The target is a PTS EIIA type-1 domain-containing protein from Actinomycetes.

Target sequence: MFGLGKQKLDVLPPFAGEVVTVDQVPDPVFAQRMLGDGFAVRPAPGVTTVEVCAPIAGKLLKVFNTLHAFALEGEKGTEMLVHIGLETVELGGKGFEALAATGDVVEAGQPIIRVDLAVLREQGCELITPVVFTKAGQVSSVKVATGNVLDVDQKVCTATLA

Starting minibinder: MNEEVKKLLKELIEALIKSADDDAAFEAAKKLIKEAKKNGVSKDSIMMAYEFTTSPEGPKTDYAEAYKNWPPSVREVIESFDQ

Predicted complex (target, then binder):
Amino acid sequence: MFGLGKQKLDVLPPFAGEVVTVDQVPDPVFAQRMLGDGFAVRPAPGVTTVEVCAPIAGKLLKVFNTLHAFALEGEKGTEMLVHIGLETVELGGKGFEALAATGDVVEAGQPIIRVDLAVLREQGCELITPVVFTKAGQVSSVKVATGNVLDVDQKVCTATLA
Amino acid sequence: MNEEVKKLLKELIEALIKSADDDAAFEAAKKLIKEAKKNGVSKDSIMMAYEFTTSPEGPKTDYAEAYKNWPPSVREVIESFDQ
Repeated sequence: MFGLGKQKLDVLPPFAGEVVTVDQVPDPVFAQRMLGDGFAVRPAPGVTTVEVCAPIAGKLLKVFNTLHAFALEGEKGTEMLVHIGLETVELGGKGFEALAATGDVVEAGQPIIRVDLAVLREQGCELITPVVFTKAGQVSSVKVATGNVLDVDQKVCTATLA
Repeated sequence: MNEEVKKLLKELIEALIKSADDDAAFEAAKKLIKEAKKNGVSKDSIMMAYEFTTSPEGPKTDYAEAYKNWPPSVREVIESFDQ
């Protein structure tokens, strides 16, 4: 009990944009934290391409076959999901390019998936990108620094580990 | 409203899980998924929630690939989202 203080994990945005709390995602499964607590980022309206980066250092547990999402395991066994846009599984990989693979060890801020946002916009997809802690009991609280972030090396979320 | 939607989603996932063995649960799931759609829930997010809840691998599982191995009752309810 004593001697093991609460540890904190700093989280980077997956790309530059407007950081919001997860309750602002317009899909209740995300907004009601059914998949975990976290944040989301909206790319700026004029941005046509992003490299979606690892929010923390760790190992890629899964880069999904349609490339619209990836899961990773970070320090202390934390697990995170980055879900690029909403309903983007329907694109079947169109507009996405893998830059890393399942099983890779990655650094925080390392590009994982390149996204052609023009393709997603053409298909009418919401571009808001949830970033959530998916393993039950790993995170006791999340603090999100909302607002516009231009520097992807700047932390936007601090998780307190259970 | 948000608490009502959260309850709806929990009930939907429970009904999906039971649908393979319980005709009443199957019929309830078909009704609940239409109500979820009215509340802005996507088919994609329901599939994620189902797979993450039922798979021992959870978020490590590609739910879009796992879909082909789900019970037929679950797949039928999911397909009814678009009907």

All structures and binding changes here are computed predictions rather than measurements.

## Trial 1

Would the binder hold the target more firmly with aspartate in place of Asn2, arginine in place of Lys60 and tryptophan in place of Tyr63? No, it is predicted to hold less firmly. Arg60 adds a salt bridge to the target's Glu79, but Trp63 loses tyrosine's packing on target Phe64 and hydrogen bond to His68. Asp2 gives up a faint contact with target Gln32. Losing the tyrosine is a plausible cause, though no substitution is isolated.

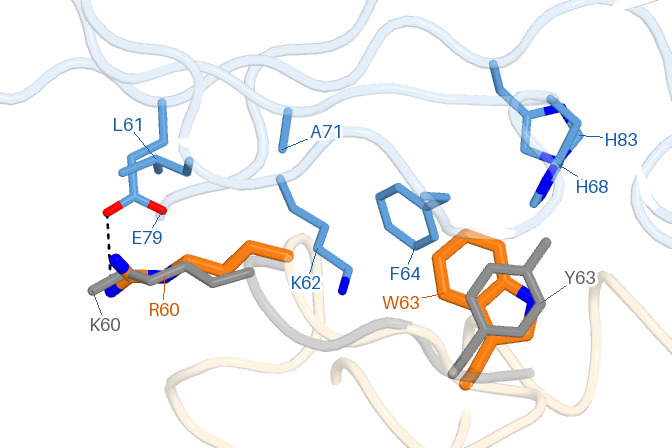
Arg60 and Trp63 near target Leu61, Phe64, His68 and Glu79, with old side chains gray, new ones orange and target residues blue. Dashes in these pictures mark polar contacts in a single prediction; a bond that most other predictions lack is treated as absent in the text.

## Trial 2

Does binding go up, down or stay flat with valine in place of Asn2, arginine in place of Lys43 and tyrosine in place of Glu65? Predicted binding goes far down. Val2 packs on the target's Pro28 and Gln32, Arg43 pairs with its Glu90, and Tyr65 finds no steady partner. The binder shifts, however, and Val5 and Leu9 in its first helix lose target Pro28, which may outweigh the new contacts.

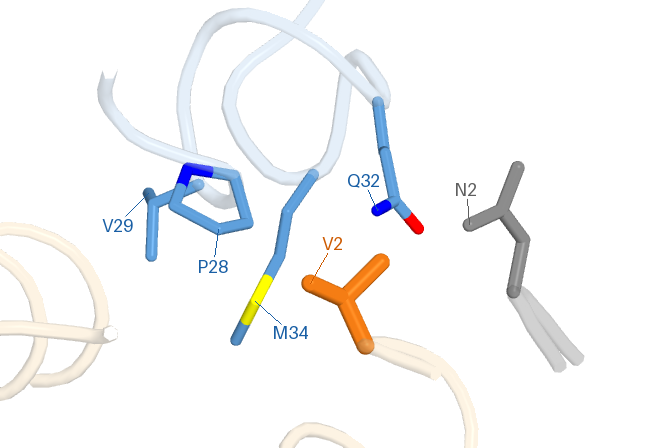
Valine in place of Asn2 near target Pro28 and Gln32, with the old binder laid onto the new pose.

## Trial 3

True or false: alanine in place of both Ser42 and Phe52 weakens binding? True, the prediction is weaker. Ala42 keeps the backbone hydrogen bond to the target's Asp27 but has no hydroxyl for the side-chain bond. Ala52, in the third helix, is too short to reproduce phenylalanine's packing on target Leu35 and Leu81. Either loss could contribute.

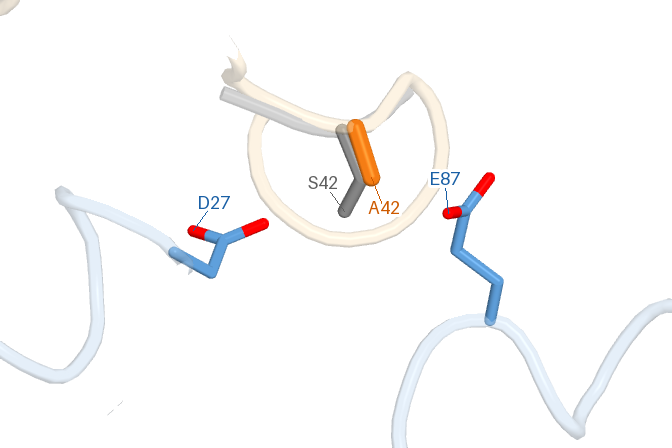
Alanine in place of Ser42 beside target Asp27 and Glu87.

## Trial 4

Is binding tighter or looser with tyrosine in place of Met48 and phenylalanine in place of Lys60? It is predicted to be far looser, and the binder cannot be placed reliably. In the current lead, Met48 lies against the target's Phe30, Leu35 and His83, and Lys60 against its Leu61. A rigid ring may fit poorly where flexible methionine sits, although Phe60 could also be responsible.

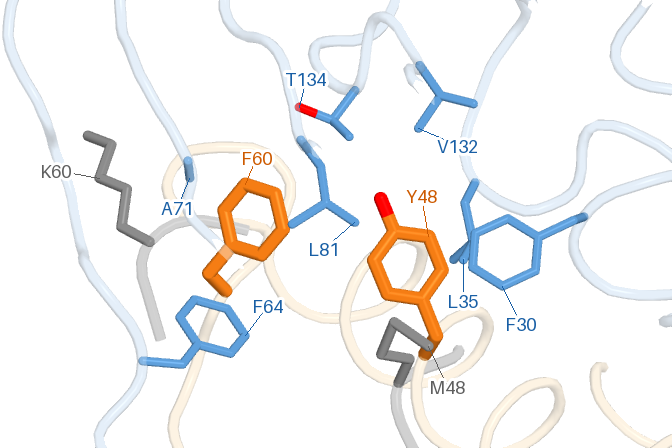
Tyr48 and Phe60 laid onto the earlier pose, near target Phe30, Leu35, Phe64 and Leu81.

## Trial 5

Is binding lost with arginine in place of both Gly40 and Glu65? Yes, predicted binding declines sharply, leaving no dependable pose. Gly40, in a loop, only skims the target's Pro26, Asp27 and Pro28, while Glu65 brushes its Asn65. A long arginine might crowd the loop, or the charge reversal at 65 might be disruptive, but these light contacts cannot settle it.

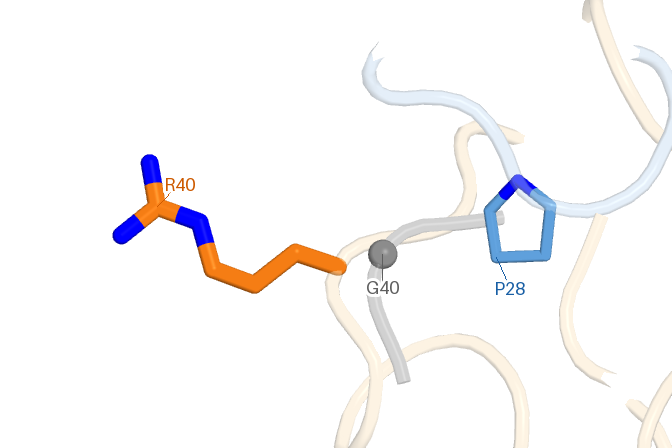
Arginine in place of Gly40 near target Pro28, laid onto the earlier pose.

## Trial 6

Would threonine in place of Ser42 give a firmer hold? No, the predicted hold is about the same. Threonine retains a hydroxyl, the hydrogen bonds to the target's Asp27 and the packing on its Glu87. The extra methyl group seems tolerated, but the starting design remains the current lead.

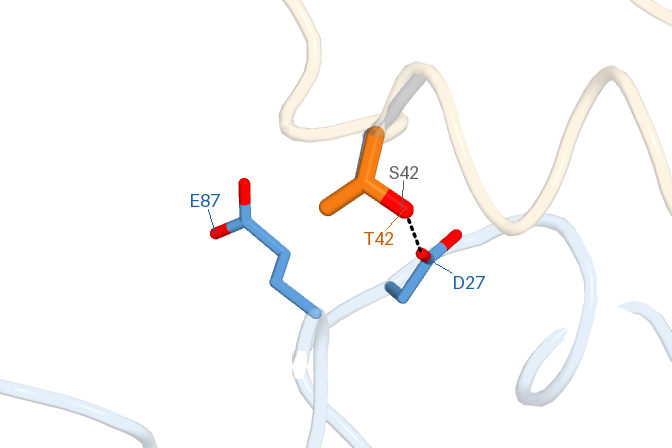
Threonine in place of Ser42 beside target Asp27 and Glu87.

## Trial 7

Up, down or flat: where does binding go with alanine in place of Gly40? It stays flat in the prediction. Like glycine, alanine only grazes the target's Pro26, Asp27 and Pro28. The loop appears to accept a small side chain, and the substitution is not kept.

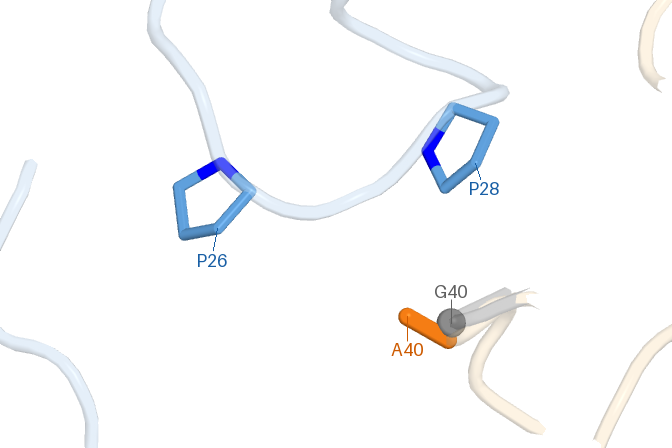
Alanine in place of Gly40 near target Pro26 and Pro28.

## Trial 8

True or false: threonine in place of Ser42, glutamate in place of Asp44 and glycine in place of Lys60 make a weaker binder? False, it is predicted to be stronger, and it becomes the current lead.

Asp44, in the third helix, hydrogen-bonds to the target's His83 and packs on its Glu87 and Val89. Glutamate, one carbon longer, keeps these contacts and adds hydrogen bonds to target His68 and the backbone of Glu87 and Val89. Thr42 preserves serine's contacts and is neutral alone, while Gly60 gives up most of the contact with target Leu61. Glutamate's reach is the likeliest explanation, though its effect is not separated from glycine's.

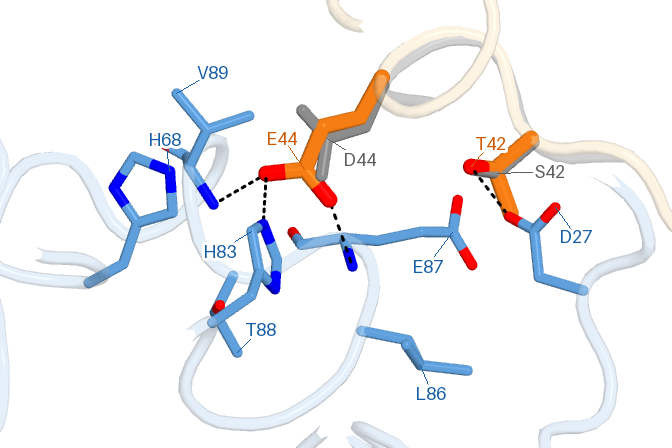
Glu44 and Thr42 among target Asp27, His68, His83, Glu87 and Val89.

## Trial 9

Compared with the current lead, is binding tighter or looser with glutamate in place of Val41, serine in place of Met48 and asparagine in place of Phe52? It is predicted to be much looser, with no trustworthy pose. Val41 covers the target's Pro28, while Met48 and Phe52 together cover its Phe30, Leu35, Leu81 and His83. Polar replacements probably suit this largely hydrophobic surface poorly, though their individual costs are unknown.

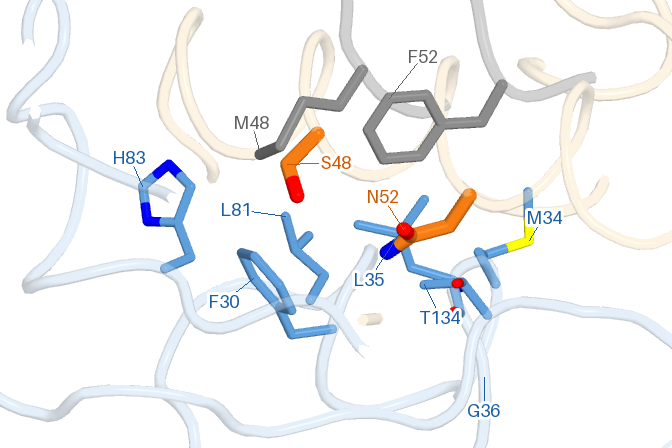
Ser48 and Asn52 laid onto the earlier pose, near target Phe30, Leu35, Leu81 and His83.

## Trial 10

Is binding lost with tyrosine in place of Leu9, glutamate in place of Gly60 and serine in place of Ala64? Yes, the predicted decline is large. Tyr9 still meets the target's Val29 and Met34 but loses Pro28, and the binder's Phe52 loses target Leu81. Glu60 packs on target Leu61, and Ser64 makes only glancing contacts. The bulky ring may unsettle the first helix, or Glu60 may be repelled by target Glu79.

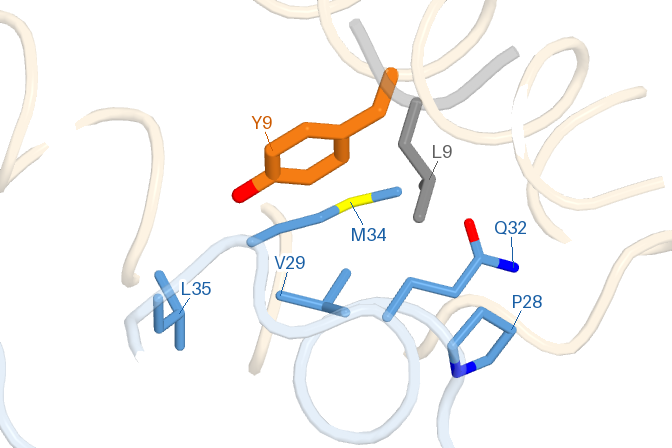
Tyrosine in place of Leu9 near target Pro28, Val29 and Met34.

## Trial 11

Would the hold be firmer with isoleucine in place of Leu9, phenylalanine in place of Asp62 and proline in place of Tyr63? No, it is predicted to be less firm. Ile9 keeps leucine's partners. Phe62 gains packing on the target's Ala71 but loses the hydrogen bond to its Asn65 backbone. Pro63 forfeits tyrosine's contacts with target Phe64 and His68, and the binder's Glu44 loses its bonds to the target backbone. As in trial 1, removing Tyr63 accompanies a setback without being isolated as its cause.

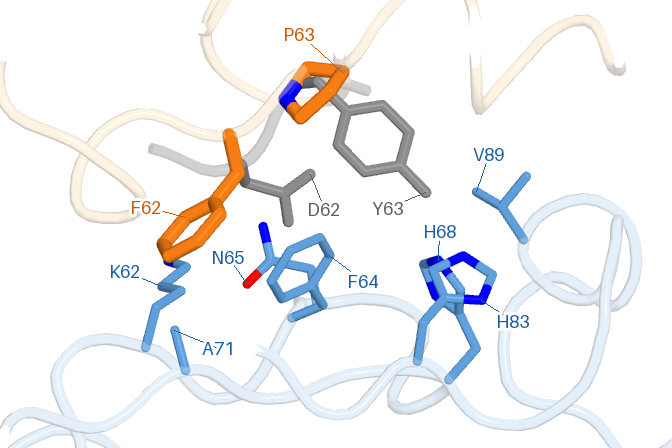
Phe62 and Pro63 near target Lys62, Phe64, Asn65, His68 and Ala71.

## Trial 12

Does binding rise, fall or stay flat with leucine in place of Glu44? Predicted binding falls steeply, and no reliable pose remains. Leucine cannot accept the hydrogen bonds that glutamate receives from the target's His68, His83 and nearby backbone. This single substitution suggests that the site needs a polar partner, and hydrophobic bulk will not do.

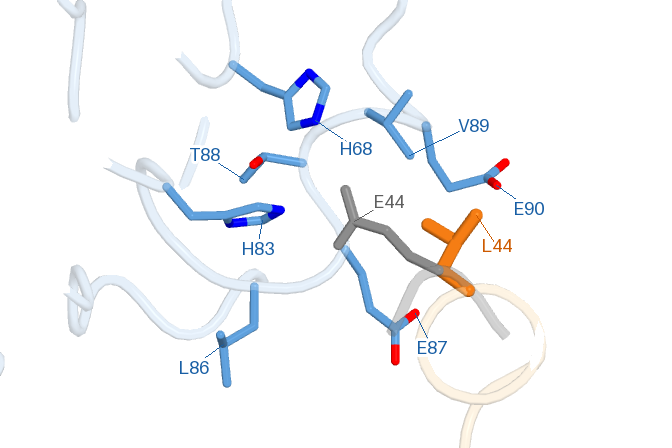
Leucine in place of Glu44 near target His68, His83, Glu87 and Val89.

## Trial 13

True or false: leucine in place of Lys10 weakens binding? False, predicted binding barely shifts. In the current lead, Lys10 only brushes the target's Met34, whereas leucine packs against it. The hydrophobic pairing apparently adds little, and lysine stays.

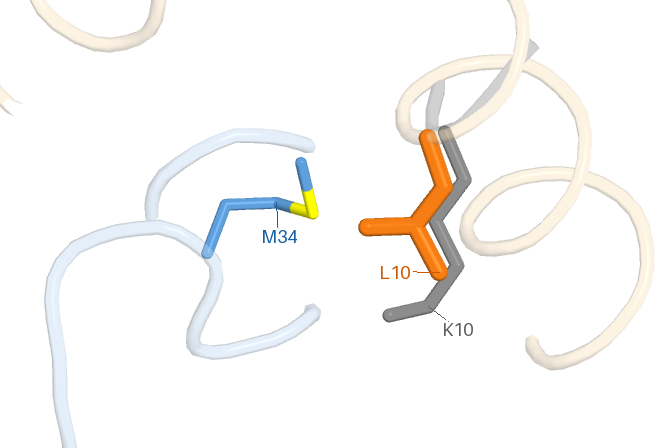
Leucine in place of Lys10 beside target Met34.

## Trial 14

Does valine in place of Pro59 make binding tighter or looser? Tighter, by the prediction, and this variant becomes the current lead. Proline, in the loop after the third helix, touches only the target's Thr134. Valine keeps that contact and extends to Ala71 and Glu79 on the target's strands. Its branched side chain, perhaps helped by a freer backbone, seems to fit this surface better. Nearby, the binder's Phe52 trades target Leu35 and Leu81 for Phe64.

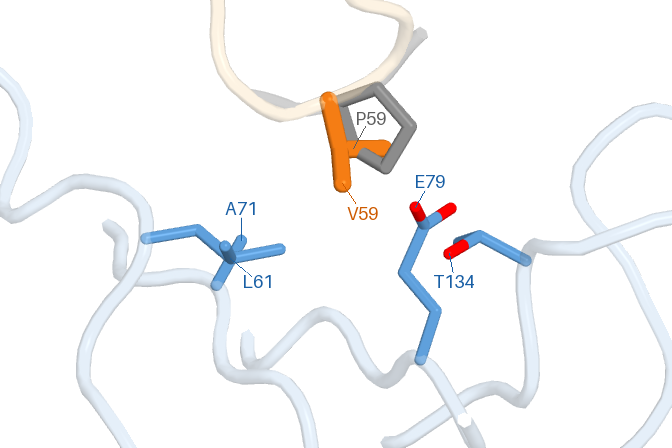
Valine in place of Pro59 near target Ala71, Glu79 and Thr134.

## Trial 15

Is binding lost with alanine in place of Glu51 and lysine in place of Arg75? No, predicted binding improves, and both substitutions enter the current lead. Neither position, in the third and fifth helices respectively, touches the target steadily before or after. The binder's Asp62 gains a salt bridge to target Lys62 and packing on Asn65, so the effect may be indirect. The contacts do not reveal which substitution matters.

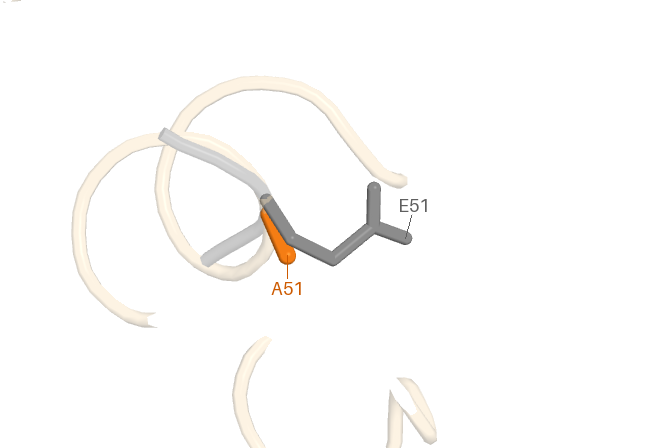
Alanine in place of Glu51, with no target residue close enough to draw.

## Trial 16

Would aspartate in place of Asn2 and serine in place of Gly60 strengthen the hold? No, it is predicted to stay about as firm. Position 2 keeps a hydrogen bond to the target's Gln32 through its backbone, which either residue can supply. Ser60 only skims target Leu61 and Lys62. Neither substitution is carried forward.

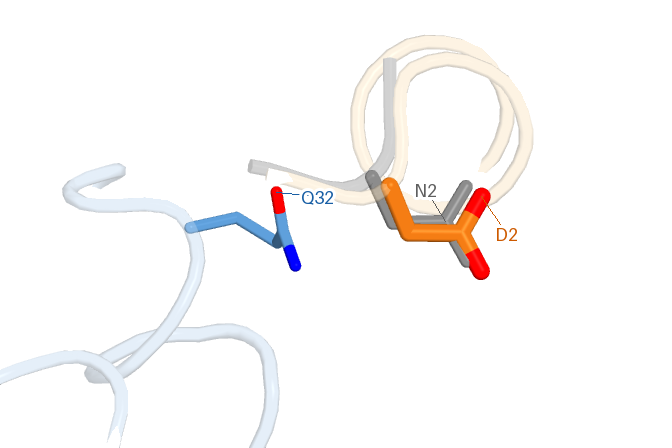
Aspartate in place of Asn2 beside target Gln32.

## Trial 17

Is binding up, down or flat with valine in place of Thr42? Predicted binding is flat, so threonine stays. Valine has a similar shape and still packs on the target's Glu87, but the hydrogen bonds to its Asp27 disappear. Those bonds seem dispensable here, which points toward Phe52 as the costlier loss in trial 3.

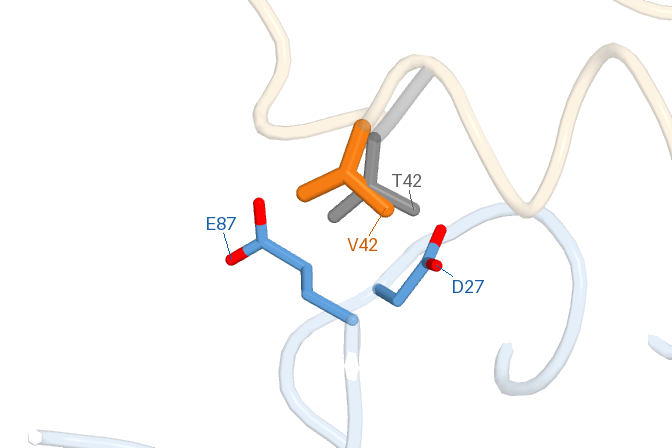
Valine in place of Thr42 beside target Asp27 and Glu87.

## What the target favors

The best design comes from trial 15 and carries Thr42, Glu44, Ala51, Val59, Gly60 and Lys75. It is predicted to bind far better than the start, with a confidently modelled interface.

Final sequence: MNEEVKKLLKELIEALIKSADDDAAFEAAKKLIKEAKKNGVTKESIMMAYAFTTSPEGVGTDYAEAYKNWPPSVKEVIESFDQ

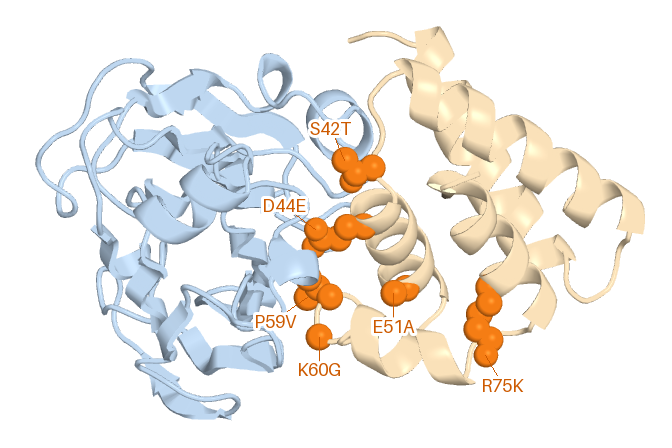
The final complex, with the target pale blue, the binder pale orange and side chains that differ from the start as orange spheres.

The predictions favor glutamate at binder position 44, reaching the target's His68, His83 and adjoining backbone, and valine at 59, against its Ala71, Glu79, Leu81 and Thr134. Single substitutions support both choices, over leucine and proline respectively.

Combined substitutions suggest keeping hydrophobic side chains around these anchors: Leu9 and Val41 on the target's Pro28 and Val29, Met48 on its Phe30 and Leu35, and Phe52 on its Phe64 and Leu81. They also favor Asp62 beside target Lys62 and Asn65, and Tyr63, whose ring and hydroxyl suit target Phe64 and His68. Binder positions 10, 40 and 42 tolerate the modest single changes tried.

The clearest thing to avoid is a hydrophobic replacement for Glu44. The predictions also caution against tyrosine at 9 or 48, small or polar residues at 48 and 52, and large side chains at 40 or 60, although each of these appears only alongside other substitutions.